Researcher: The target is a CENP-V/GFA domain-containing protein from Chaetothyriales: MPSGSCFCGNIKVEYTGDPAMTALCHCADCRKISGGLYSYNIVVPSSNFTVSDGTPKEISKTADSGKTIINGFCPECGTTLYRYGDSFGGKDGMRIIKAGILDDVGVINSNKPGVELFAPERVKWVASVDGAAQKEAM

The starting design is a nanobody: EVQLVESGGGLVQAGGSLRLFCAASGFLLSDFFIAWLRQAPGKRREWVALINIGDKTHYADSVKDRFTISRDNAKNTVSLQMNSLKPEDTAIYFCARFSFDSPALWGQGTQVTVSS

A model of the two together, with the target as the first chain:
């Protein structure tokens, strides 16, 4: 059962089953949320995702399309752990795990991204992932 | 405009089979994540099956090995073959289109009733 935690350790999450999708996202919002050059995402159904310790804080953003995006993060250390929103069925739909938070790097190594989203926005000195589908957006 | 329409629901005896269809108009299903979800009376909506852009499929544990999701790009449909049906499978079944940059699109649902 893969598990992860925020930087300070106060919040822990777990997921079960095989990911529905593994992706890098190069959009500007993902860079801002992660503080890195892209986000690394594992997408699972909400029923397969659990906050097993601690209480994350959630912050919402309404996109220009009117869709609502919610990010769950640790209020003590700021680490973003997961995302959900209207486009993936809301609370009962999917969870998008910011999977760099997973504690076992072996899980990360075995979950190579199958797709890169917003690929034209990839930082120019970052190499693409071999074999991953390259999408201009979603 | 853009629509998803479910069909194939009905009444079936326990142990029986049904095949649900989800037809899209106004867009190509092959460009999106397509999911089946279900909602029983008084219960939360739960995920059942998903097919991604690359035709990779995923299933809830409760339906694994009994249900099969598939896509027919020529007909622009997604189907859900449901075998070995149980009374617990009784629900309204919804087809949904998911993406990262637009709101989810839902069909109106089709009723499946499994009698013992």
């Amino acid at each position: 059962m893969p598990s992860g935690s925020c930087f300070c350790g106060n919040i822990k999450v777990e997921y079960t089953g095989d990911p529905a999708m593994t992706a890098l996202c190069h959009c500007a919002d993902c860079r801002k949320i992660s503080g890195g050059l892209y986000s690394y995402n594992i997408v699972v159904p909400s029923s397969n995702f659990t906050v097993s310790d601690g209480t994350p804080k959630e912050i919402s953003k309404t996109a220009d399309s009117g869709k609502t995006i919610i990010n769950g993060f640790c209020p003590e250390c700021g680490t973003t752990l997961y995302r959900y929103g209207d486009s993936f069925g809301g609370k009962d739909g999917m969870r998008i795990i910011k999977a760099g938070i997973l504690d076992d790097v072996g899980v990360i190594n075995s979950n190579k991204p199958g797709v890169e989203l917003f690929a034209p926005e990839r930082v120019k000195w970052v190499a693409s992932v071999d074999g991953a589908a390259q999408k201009e957006a979603m | 405009e853009v629509q998803l329409v479910e069909s194939g629901g009905g009444l079936v005896q326990a142990g029986g089979s049904l095949r649900l269809f989800c037809a899209a108009s106004g867009f190509l299903l092959s460009d999106f994540f397509i999911a089946w979800l279900r909602q029983a009376p008084g219960k939360r909506r739960e995920w059942v099956a998903l097919i991604n852009i690359g035709d990779k499929t995923h299933y809830a544990d409760s339906v694994k090995d009994r249900f099969t999701i598939s896509r027919d790009n020529a007909k622009n449909t997604v189907s859900l073959q449901m075998n070995s049906l149980k009374p617990e499978d009784t629900a309204i079944y919804f087809c949904a289109r998911f993406s990262f940059d637009s709101p989810a699109l839902w069909g109106q649902g089709t009723q499946v009733t499994v009698s013992s």

How does it sit?

Modeller: All structures and binding effects here are predictions, with no binder made or assayed. Numbering runs sequentially along each chain, without an antibody scheme.

CDR3 supplies much of the interface. Its F98 lies against target F88, G89 and M94, and its F100 against target M21, F88, I96, L117 and M138. Binder S99 and A104 form backbone hydrogen bonds with target S87 and D86. In CDR1, F33 meets target M21 and F88. In CDR2, L50 and H58 rest on target A20, while framework W47 covers target P45.

Researcher: What does F98I do in CDR3?

Modeller: It ranks lower. The phenylalanine spans target F88, G89 and M94, whereas the mutant cannot be placed with confidence. A shorter, branched side chain probably covers that patch less well than a flat ring.

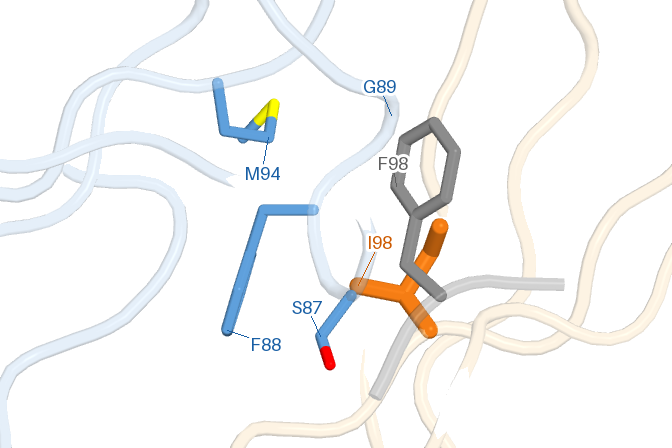
F98I beside target S87, F88, G89 and M94, with the old side chain gray, the new one orange and target residues blue. Only one of the repeated predictions is pictured each time, with dashes for its possible hydrogen bonds; only those that persist from model to model count as bonds in the text.

Researcher: And S102W, further along that loop?

Modeller: The ranking holds about level. Serine grazes target K67 and S87, and tryptophan only grazes S87, so its large ring finds little to bury. Binder D101 shifts from target M138 to F118.

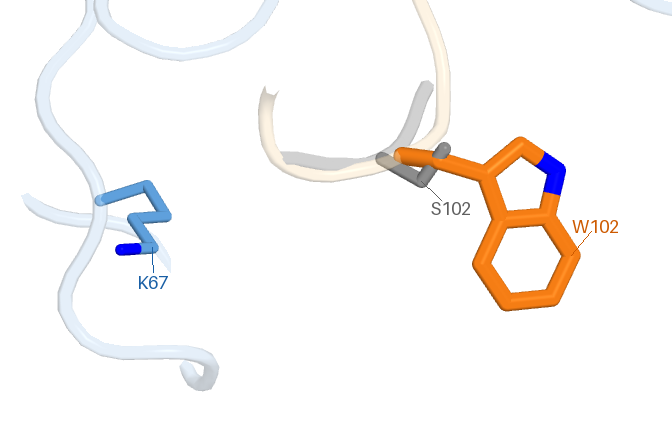
S102W near target K67.

Researcher: How does F98L/D101E fare?

Modeller: The pair is predicted to diminish binding. Binder F98 normally occupies its hydrophobic patch and D101 touches target M138, but this mutant has no reliable pose. Given F98I, I suspect the missing ring, though the substitutions are not separated.

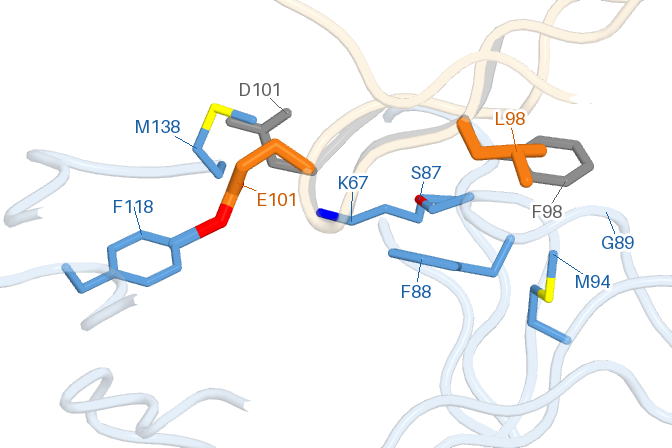
F98L/D101E with target F88, M94, F118 and M138.

Researcher: What about F98D/P103Y?

Modeller: That mutant ranks far lower, and its placement is uncertain. Aspartate would bring a charge to a nonpolar patch, where shedding water is costly. Tyrosine replaces a proline that touches target K67 and may restrain the loop. Either could contribute.

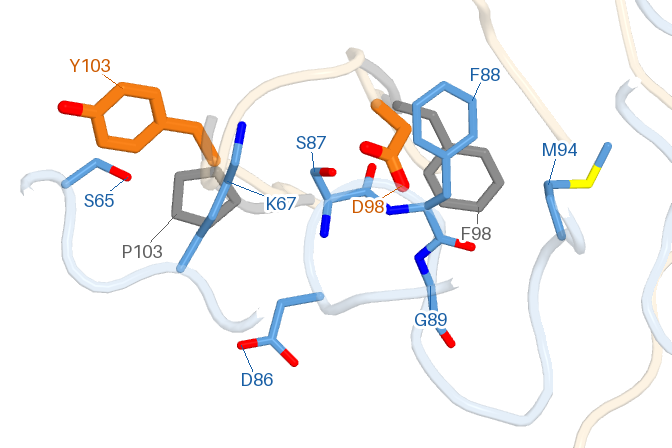
F98D/P103Y laid onto the earlier design's pose, near target K67, F88, G89 and M94.

Researcher: What happens with I53T in CDR2?

Modeller: Predicted binding hardly changes. Isoleucine only brushes target K135 and threonine makes no lasting contact, so there seems little to lose in this design.

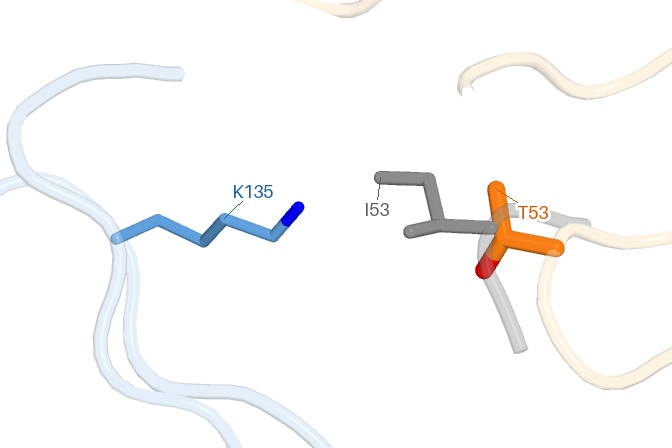
I53T near target K135.

Researcher: D101R reverses a charge in CDR3. What follows?

Modeller: It ranks about the same. Aspartate leans on target M138, while arginine lies against F118 and bonds to M138 backbone to backbone. Binder I53 also reaches M138. The position appears to tolerate either charge.

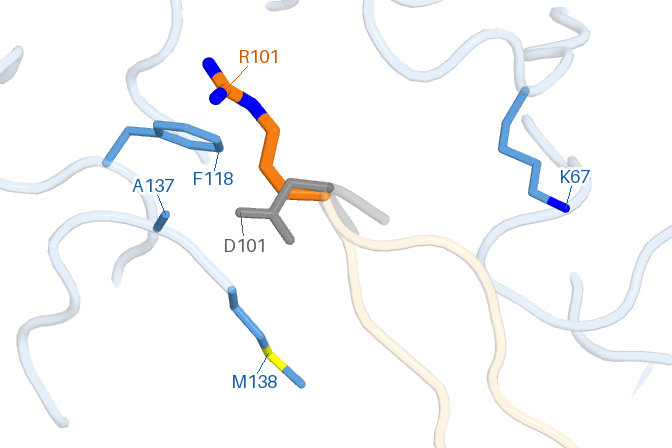
D101R with target F118, A137 and M138.

Researcher: And F33L/H58L, across CDR1 and CDR2?

Modeller: Together they are predicted to boost binding greatly, and this becomes the working design. Binder L33 keeps target F88 and trades M21 for A20. At binder position 58, histidine's hydrogen bond to the target P19 backbone disappears, and leucine sits against D18 and A20. The leucines may fit more closely around target A20, but neither can take the credit alone.

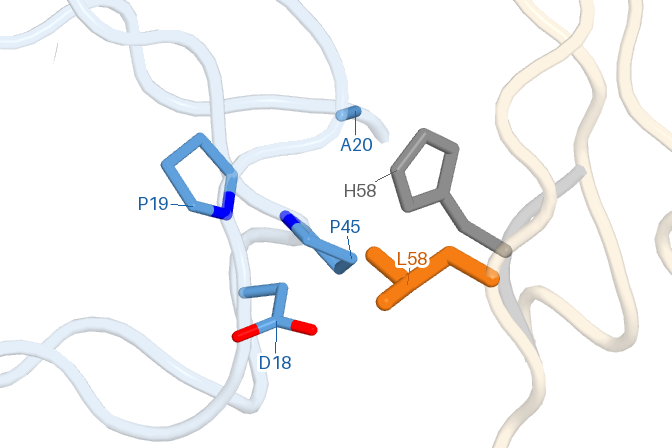
H58L beside target D18, P19, A20 and P45.

Researcher: On that background, what does F100I do?

Modeller: It ranks lower. Binder F100 here contacts target M21, F88, I96 and L117, with a backbone hydrogen bond to R83. Isoleucine touches only F88 and M138 and bonds to S87 instead, while binder A104 stops resting on S87. It seems too short for the hydrophobic pocket.

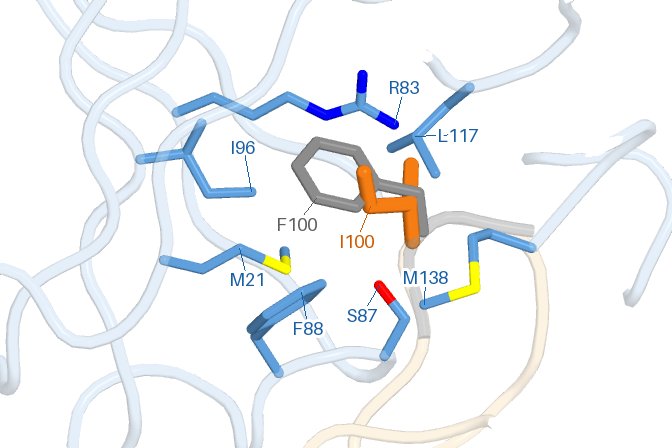
F100I among target M21, F88, I96, L117 and M138.

Researcher: And F100L?

Modeller: Leucine is also predicted to diminish binding. It retains target F88 and I96 and adds M138, but loses M21, L117 and the R83 bond. Hydrophobicity apparently needs to come with enough reach, so F100 stays.

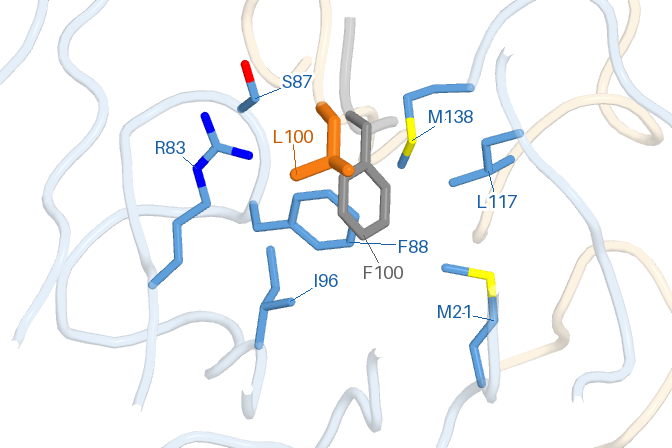
F100L among target M21, F88, I96, L117 and M138.

Researcher: How does S102R compare?

Modeller: It ranks higher and joins the working design. Where serine just skims target K67 and S87, arginine makes a backbone hydrogen bond to S87. The loop may be better seated, but no salt bridge appears, and the contacts leave the side chain's role unexplained.

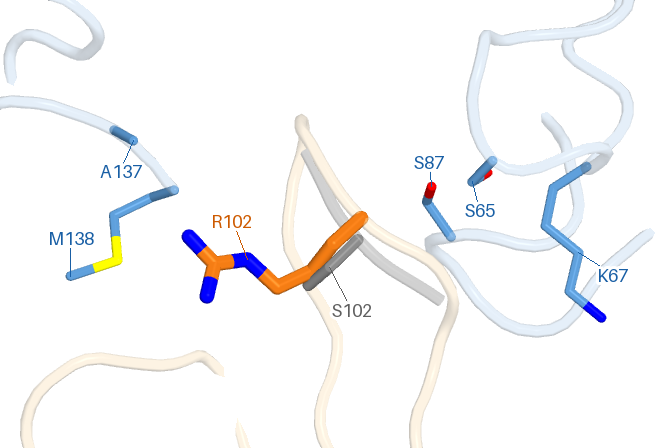
S102R near target S65, K67 and S87.

Researcher: What about G54L in CDR2?

Modeller: This substitution is predicted to boost binding and is carried forward. Glycine has no stable contact, whereas leucine reaches target G114, whose lack of a side chain allows a close approach. That added surface plausibly outweighs binder F100 losing target M21.

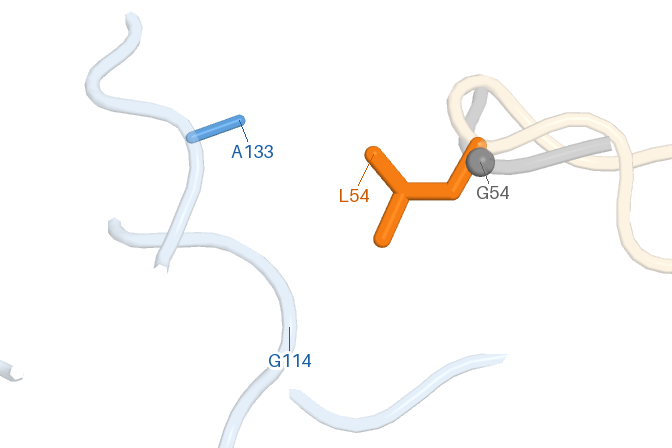
G54L beside target G114 and A133.

Researcher: What comes of R102L/A104V in CDR3?

Modeller: The ranking falls a long way. Both positions keep their backbone bonds, to target S87 and D86 respectively, but valine touches G89 where alanine touches S87. Binder L33 loses target F88, binder F98 loses target G89, and binder S99 loses target M138. The bulkier valine may displace the loop, though removing arginine could matter too.

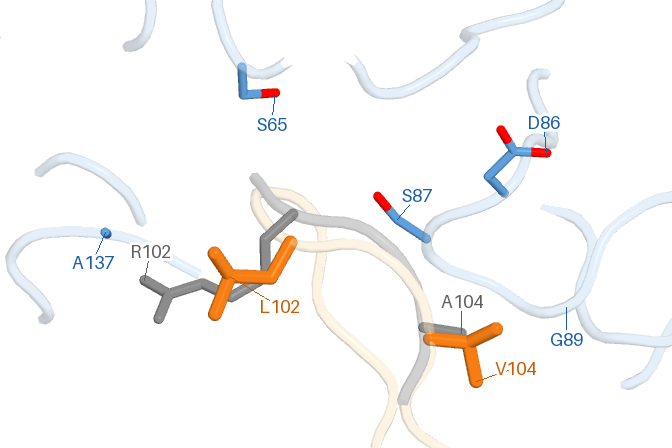
R102L/A104V with target D86, S87 and G89.

Researcher: And P103V, between those positions?

Modeller: It leaves the ranking essentially unchanged. Proline lightly touches target S65, D86 and S87, while valine settles against K67. Binder S99 gains a backbone bond to target S87 as binder R102 loses its own, which looks like an even exchange.

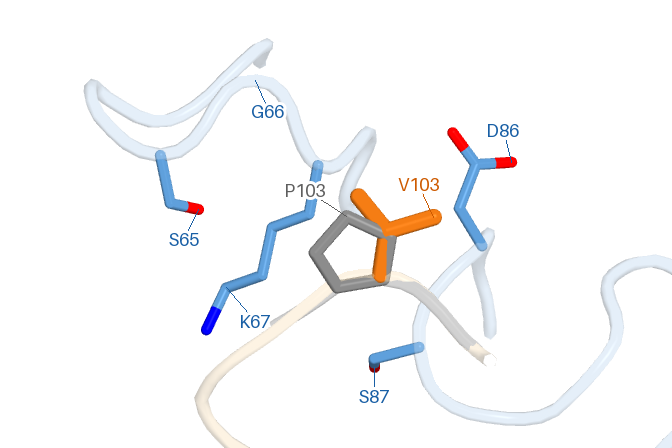
P103V near target S65, K67, D86 and S87.

Researcher: What does I53Y do?

Modeller: It ranks level with the working design, where binder I53 now contacts target V115, K135 and M138. Tyrosine swaps K135 for M21, and binder L33 picks up target A20. Binder K56 exchanges its bond to the target P19 backbone for a salt bridge with D18. Gains and losses seem to cancel.

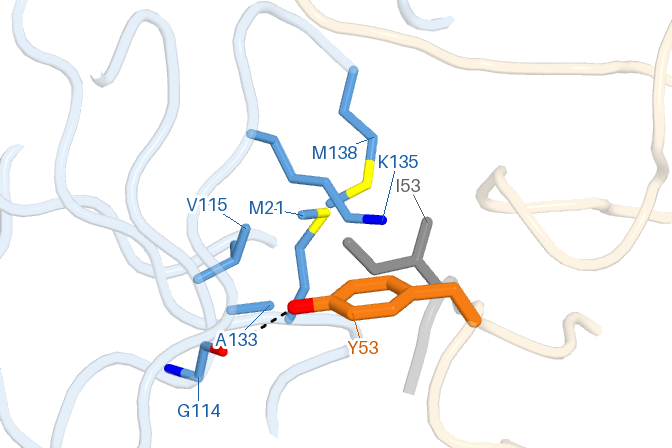
I53Y among target M21, V115, K135 and M138.

Researcher: How about S30D/F100W?

Modeller: Predicted binding stays about the same. Neither residue at CDR1 position 30 engages the target steadily. Tryptophan keeps phenylalanine's contacts with target F88, I96 and L117, extends to N41, V43 and M138, and adds a backbone bond to K67. Binder L58 gains target P45, but binder L33 loses target F88. The pocket seems to accept a larger ring, with no net benefit in this pairing.

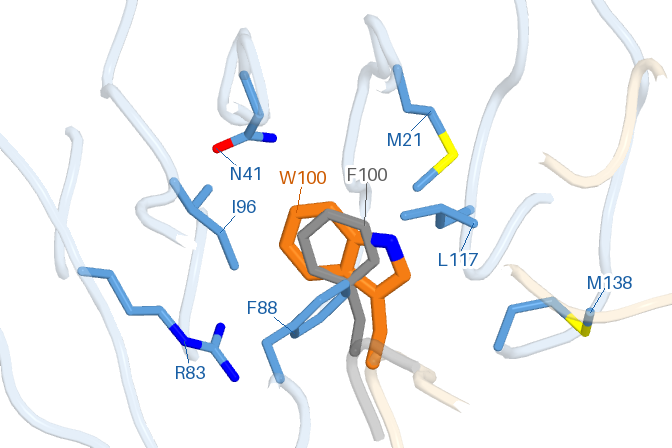
F100W among target N41, F88, I96, L117 and M138.

Researcher: And I53W?

Modeller: It ranks lower. Tryptophan keeps target V115 and gains M21, but gives up K135 and M138. Binder K56 switches partners as it does with tyrosine, but here binder L54 also loses target G114. The larger ring probably pushes its neighbor out of place.

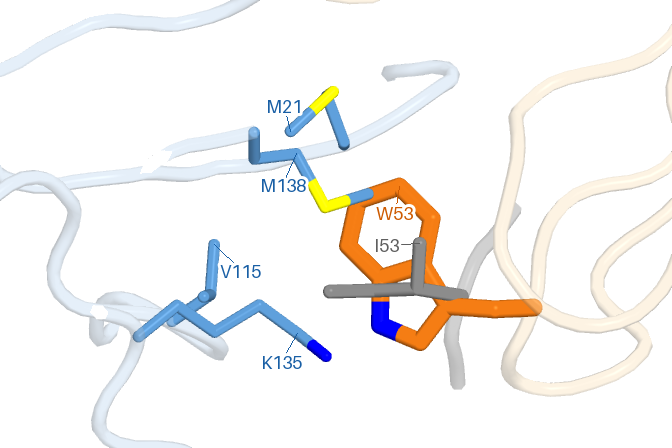
I53W among target M21, V115, K135 and M138.

Researcher: Which design is best overall?

Modeller: The one carrying F33L/G54L/H58L/S102R, which ranks far higher than the start and has a confidently predicted interface: EVQLVESGGGLVQAGGSLRLFCAASGFLLSDFLIAWLRQAPGKRREWVALINILDKTLYADSVKDRFTISRDNAKNTVSLQMNSLKPEDTAIYFCARFSFDRPALWGQGTQVTVSS

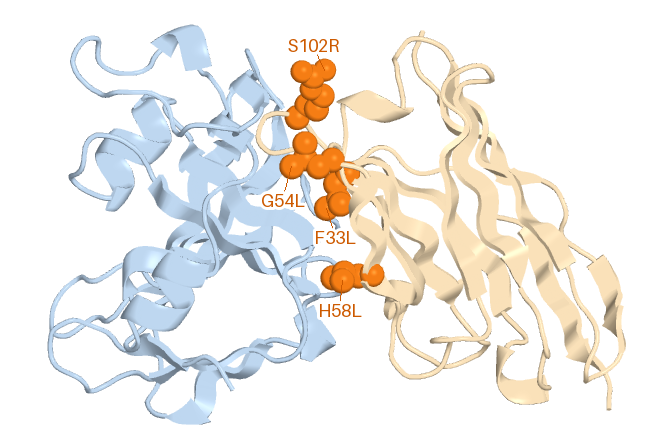
The final complex, with the target pale blue, the binder pale orange and side chains differing from the start as orange spheres.

Researcher: What does this target want from a binder?

Modeller: The predictions favor aromatic rings on the hydrophobic surface around target F88: phenylalanine at binder position 98, and phenylalanine or possibly tryptophan at 100. They favor leucines at binder 33 and 58 as a pair, leucine at 54 against target G114, and arginine at 102. CDR3 backbone bonds to target D86, S87 and M138 accompany this packing, as do framework contacts from binder W47 to target P45 and from binder R44 to target D92, a salt bridge.

Binder positions 101 and 103 look more tolerant, and 53 takes isoleucine or tyrosine. The predictions argue against replacing either CDR3 ring with a smaller side chain, putting tryptophan at 53, or combining leucine at 102 with valine at 104.